# Designing a minibinder for an excisionase family protein

The target is an excisionase family DNA-binding protein from Actinomycetes.

Target sequence: MTDATDAIDTEPWSRERIAALGPTTDVPTAASVLGIGAWTVYELIRRNEWDSTRVLRLGRRIRIPTQDLVRLLYALPVDEAPVVSAATTV

Starting binder: SKRKKLLKKYLKKFEEVEKEFEKSKGDKNKQKALFERLKDLFAIFIDEYLELEDDDETDKKFDDIADKLNNSPEKDAKIVLRQMKKLVKEILAQ

Here is the predicted structure of the unmutated complex.
């Protein structure tokens, strides 16, 4: 028995995999990256209530910058990283 | 054509979801999951369609159906599915 013998699975959407989509992606793929339903993202954008990323409107087409998805999921760990080493309970 | 192929693909997908709703009668959890899947399927269809066509009239009809999906419980999924299929068939007939 051990949790340590299990291979550590990569996230379904690694940083490299998101980058491989190109500079923009579509709504269904962006929703998959964020782990939410495509309907949720589409509806929020349709109602102008989507604030999580920039939205590129090319005619009726909607594109989402992949850099914004990377930022949301893989932001620099400056505000999370020092929890263990910083020992904020001095 | 790419347009016709896309529309026939999604008409088939909507029909498959409709059959799954019928098969899952009495299974409330499956009905809820199918309804969420239907919403996602519709959003994906819109995205793929708009890659091919930039059409204000059809976009308005998409919005009408989206409003119904947003305001309907899963027990009304059959009504909304009929509207989706009707819209796809209307576009195909153009």

Every structure and outcome here comes from computer prediction, with nothing measured at the bench.

## 1. Position 39

Problem: Binder Lys39, in helix 2, lies against target Trp39. What happens with glutamine in place of Lys39?

Solution: The change is computed to be strongly unfavorable, and the parent stays. The candidate has no reliable docked position. Lysine's long chain and positive charge may both suit the tryptophan ring.

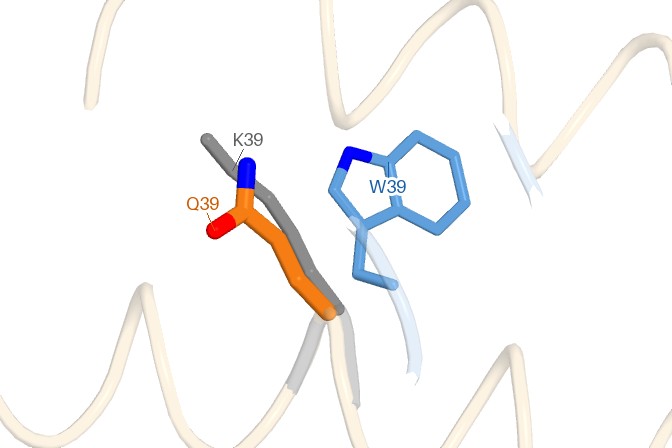
Glutamine in place of Lys39, overlaid on the parent's pose by target Trp39, with the old side chain gray, the new one orange and the target blue. Only one of the repeated predictions is pictured each time, with dashes for its possible hydrogen bonds; the text goes by what most predictions agree on, which may be fewer bonds.

## 2. Position 48

Problem: Binder Glu48, in helix 2, has no lasting contact with the target. How does arginine in place of Glu48 fare?

Solution: It is computed to be favorable, and this candidate becomes the parent. Arg48 forms salt bridges with target Asp3 and Asp26, so the charge reversal probably suits these acidic neighbors. Binder Lys9 and Lys13 also pair with target Asp6, while binder Glu51 leaves target Arg61 and Arg63 and sits near the like-charged Asp26.

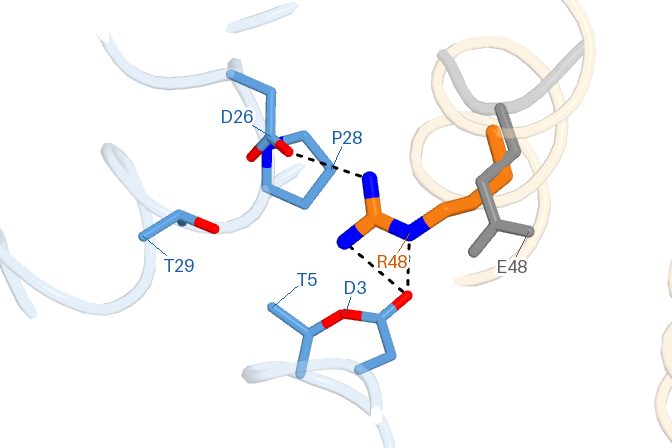
Arginine in place of Glu48, with target Asp3, Asp26 and Pro28.

## 3. Position 59

Problem: Binder Asp59, in helix 3, touches target Arg60 and forms a salt bridge with it. What about glutamate in place of Asp59?

Solution: The longer acid is computed to be unfavorable, so Asp59 stays. Glu59 keeps the same interactions, and the contacts do not explain the loss.

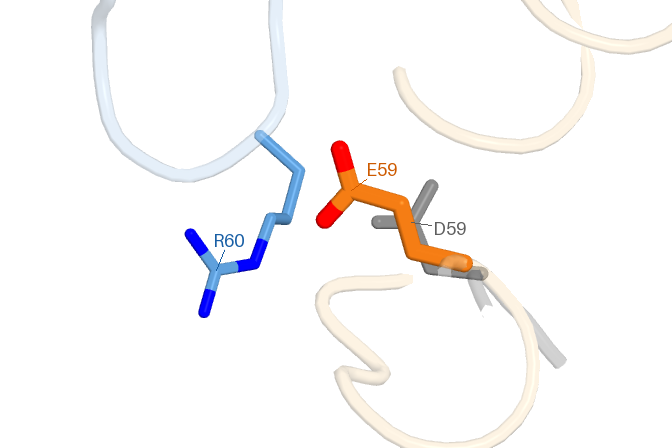
Glutamate in place of Asp59, with target Arg60.

## 4. Position 9

Problem: Binder Lys9, in helix 1, pairs with target Asp6. What follows from arginine in place of Lys9?

Solution: The change is computed to be neutral and is not kept. Arg9 finds no regular partner, suggesting that the bridge to Asp6 contributes little.

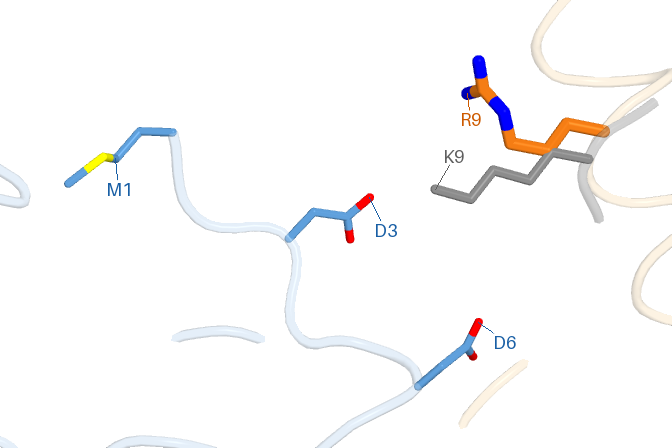
Arginine in place of Lys9, with target Met1, Asp3 and Asp6.

## 5. Position 70

Problem: Binder Asn70, in helix 3, only grazes target Trp39, Glu43 and Arg47. What does alanine in place of Asn70 do?

Solution: Alanine is computed to be favorable and joins Arg48 in the new parent. It still brushes Trp39 and Glu43. Binder Phe42 now meets Trp39, while binder Lys9 and Lys13 lose their bridges to target Asp6. A small, helix-favoring residue may let the binder settle better around the tryptophan.

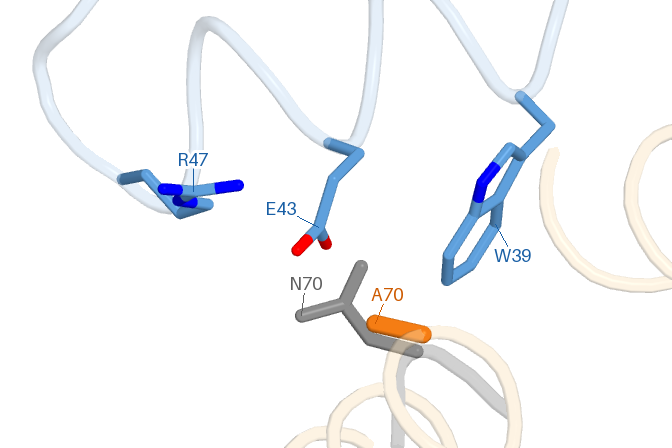
Alanine in place of Asn70, with target Trp39, Glu43 and Arg47.

## 6. Position 46

Problem: Binder Ile46, in helix 2, rests against target Tyr42. How does lysine in place of Ile46 compare?

Solution: This candidate is computed to be strongly unfavorable and is dropped. Lys46 makes no consistent contact. Binder Ala70 gains contact with target Trp39, but binder Leu50 leaves target Arg60, and binder Asp63 and Ala66 leave target Arg46. A flexible, charged chain probably cannot reproduce isoleucine's compact, nonpolar fit.

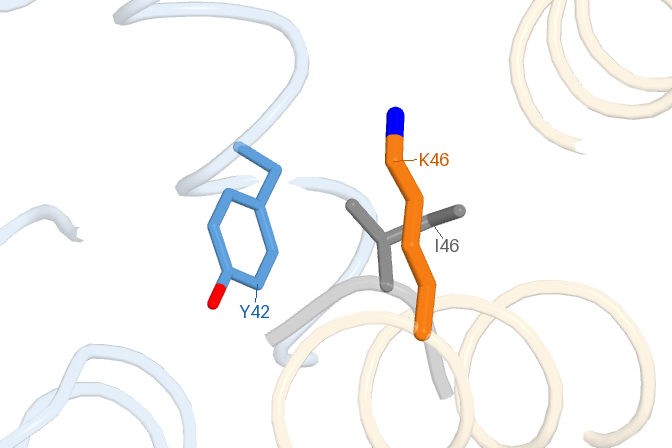
Lysine in place of Ile46, with target Tyr42.

## 7. Position 50

Problem: Binder Leu50, in helix 2, lies along target Arg60. What happens with aspartate in place of Leu50?

Solution: The acid is computed to be unfavorable, and leucine remains. Asp50 keeps the contact and even adds a salt bridge to Arg60. With other binder acids already around that arginine, nonpolar cover for its stalk may be worth more than another charge.

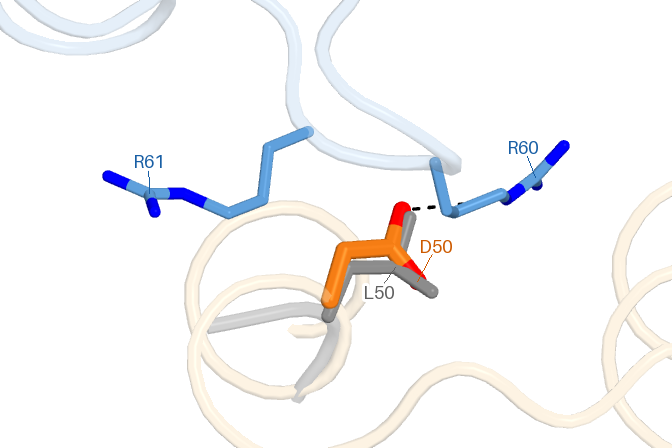
Aspartate in place of Leu50, with target Arg60 and Arg61.

## 8. Position 47

Problem: Binder Asp47, in helix 2, touches target Pro28 and the like-charged Asp26. What comes of serine in place of Asp47?

Solution: The result is computed to be neutral, leaving the parent unchanged. Ser47 touches only Pro28. Binder Glu51 moves from Asp26 back to target Arg61 and Arg63, but binder Asp54 loses its bridge to target Arg60. These shifts may cancel.

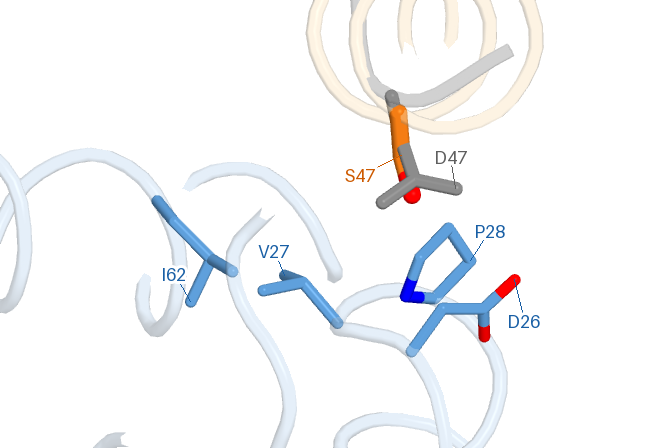
Serine in place of Asp47, with target Asp26, Val27, Pro28 and Ile62.

## 9. Position 37

Problem: Binder Arg37, in helix 2, has no regular partner on the target. Does lysine in place of Arg37 matter?

Solution: The swap is computed to be neutral and is set aside. Lys37 also stays clear of the target, which probably explains why either base serves.

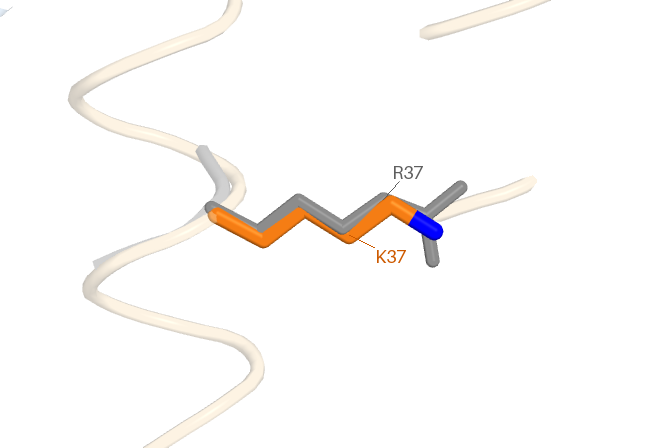
Lysine in place of Arg37, with no target residue near enough to draw.

## 10. Position 54

Problem: Binder Asp54, in the loop after helix 2, touches target Arg60 and pairs with its charge. How about glutamate in place of Asp54?

Solution: Glutamate is computed to be neutral, so aspartate stays. Glu54 still touches Arg60 but trades the salt bridge for a hydrogen bond to its backbone, apparently an even exchange.

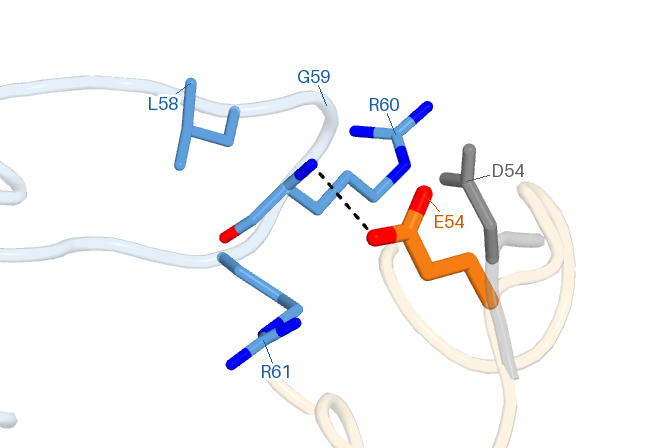
Glutamate in place of Asp54, with target Leu58, Gly59, Arg60 and Arg61.

## 11. Position 48

Problem: In the current parent, binder Arg48 forms a salt bridge with target Asp26. What does tyrosine in place of Arg48 bring?

Solution: This change is computed to be unfavorable, and Arg48 is retained. Tyr48 touches target Asp3 and hydrogen bonds to the backbone of target Ala4. Binder helix 1 gains polar contacts nearby, but binder Asp47 leaves Asp26, and binder Asp56 and Asp59 loosen their hold on target Arg60. Contacts with the target's N-terminus seem a poor substitute for a positive charge beside Asp26.

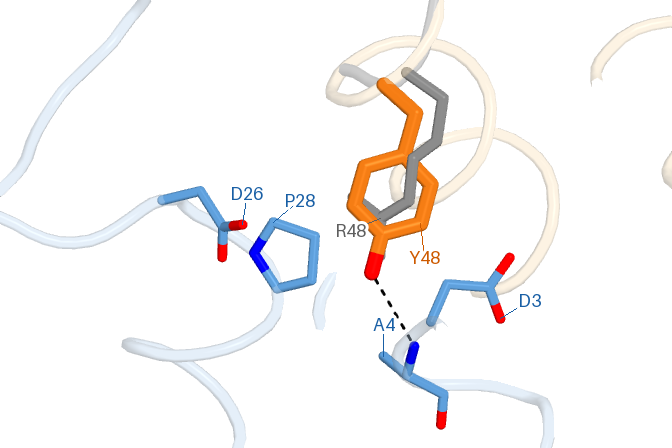
Tyrosine in place of Arg48, with target Asp3, Ala4, Asp26 and Pro28.

## 12. Position 56

Problem: Binder Asp56, in helix 3, sits against target Arg60 in a salt bridge. What happens with asparagine in place of Asp56?

Solution: Removing the charge is computed to be neutral, and the parent stands. Asn56 hydrogen bonds to Arg60, which may suffice with other acids nearby.

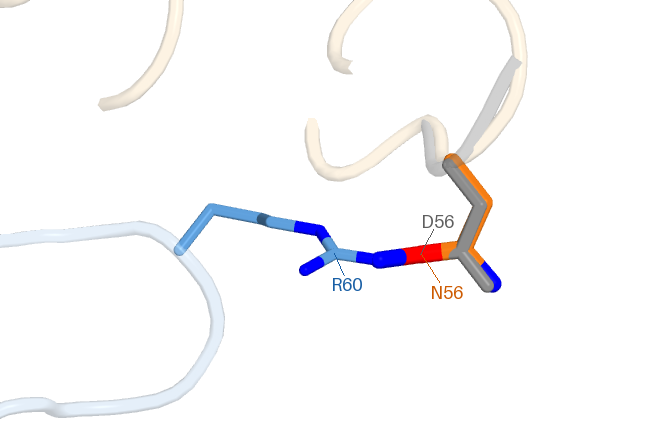
Asparagine in place of Asp56, with target Arg60.

## 13. Position 40

Problem: Binder Asp40, in helix 2, touches target Gly37 and hydrogen bonds to the backbone of target Ala38 and Trp39. How does phenylalanine in place of Asp40 fare?

Solution: The ring is computed to be strongly unfavorable and is discarded. The model cannot place this candidate with confidence. Aspartate likely caps the exposed backbone NH groups at the start of a target helix, which phenylalanine cannot do.

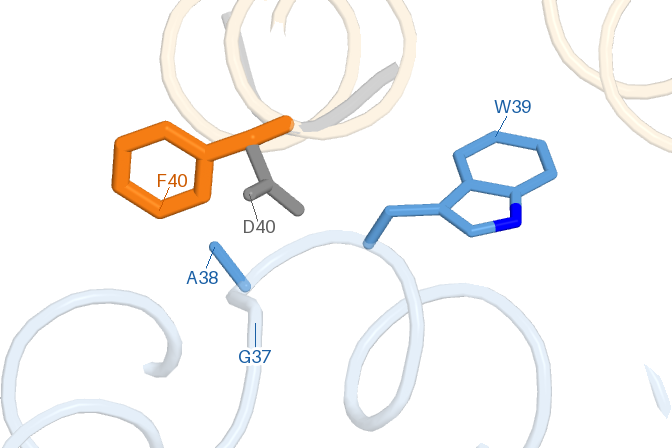
Phenylalanine in place of Asp40, overlaid on the parent's pose by target Gly37, Ala38 and Trp39.

## 14. Position 46

Problem: Binder Ile46 contacts target Tyr42. What is the effect of phenylalanine in place of Ile46?

Solution: It is computed to be strongly unfavorable, so isoleucine stays. Phe46 still meets Tyr42, and contacts alone do not explain the drop. Taken with the lysine candidate, this suggests that isoleucine's size and shape matter beyond its being nonpolar.

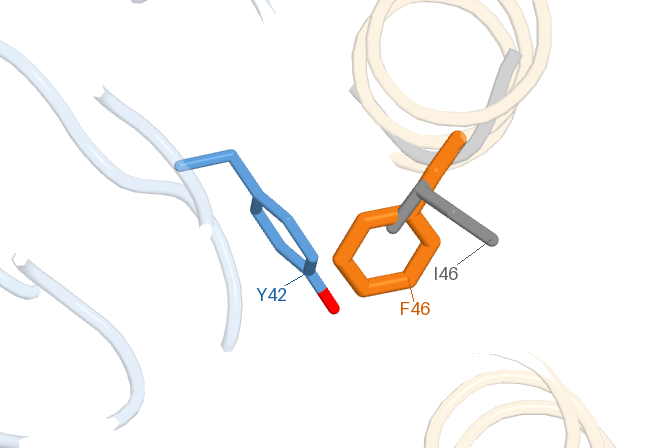
Phenylalanine in place of Ile46, with target Tyr42.

## 15. Position 40

Problem: Binder Asp40 meets target Gly37 and the backbone of Ala38 and Trp39. What about tryptophan in place of Asp40?

Solution: This change is computed to be strongly unfavorable and is not kept. No dependable docking emerges. Like phenylalanine, tryptophan is bulky and cannot accept those backbone hydrogen bonds, and either feature could be responsible.

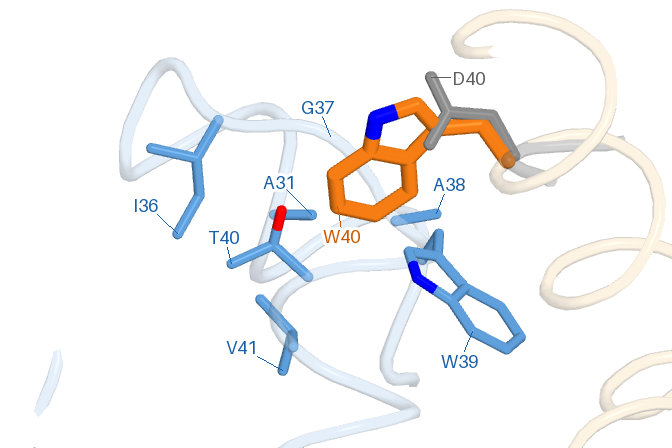
Tryptophan in place of Asp40, overlaid on the parent's pose among target residues including Gly37, Ala38 and Trp39.

## 16. Position 39

Problem: Binder Lys39 lies against target Trp39. How does tyrosine in place of Lys39 compare?

Solution: Tyrosine is computed to be strongly unfavorable, and lysine remains. The binder's placement becomes uncertain. Tyrosine and glutamine both lack lysine's charge and slender chain, so a cation–π interaction with the ring may matter, though that is an inference.

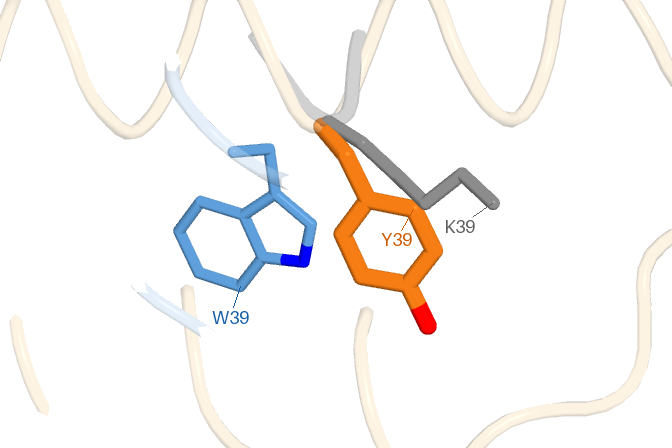
Tyrosine in place of Lys39, with target Trp39.

## What the predictions favor

The best design carries arginine in place of Glu48 and alanine in place of Asn70. It is computed to be far more favorable than the start, with a confidently modelled interface.

Final binder: SKRKKLLKKYLKKFEEVEKEFEKSKGDKNKQKALFERLKDLFAIFIDRYLELEDDDETDKKFDDIADKLANSPEKDAKIVLRQMKKLVKEILAQ

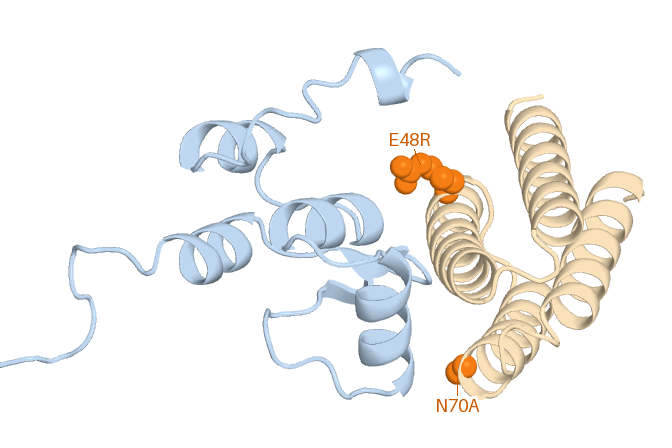
The final complex, with the target pale blue, the binder pale orange, and binder Arg48 and Ala70 as orange spheres.

The predictions favor a close fit of binder helix 2 against target Gly37 through Tyr42. This calls for lysine at binder position 39 against the tryptophan, aspartate at 40 to accept backbone hydrogen bonds, and isoleucine at 46 against the tyrosine. Binder Phe42, Ala43, Ala66 and Leu69 also surround target Trp39, and binder Asp63 and Asp67 pair with target Arg46, though none was changed.

Around that center, the predictions favor a positive residue at binder position 48 near target Asp26, and a small one at 70. Target Arg60 is best served by nonpolar leucine at 50 and the shorter acid at 59. Binder positions 9, 37, 47, 54 and 56 tolerate the modest changes tried.

The predictions argue against aromatic rings at binder positions 39, 40, 46 and 48, glutamine at 39, lysine at 46, and trading Leu50 for an acid, even when that adds a salt bridge.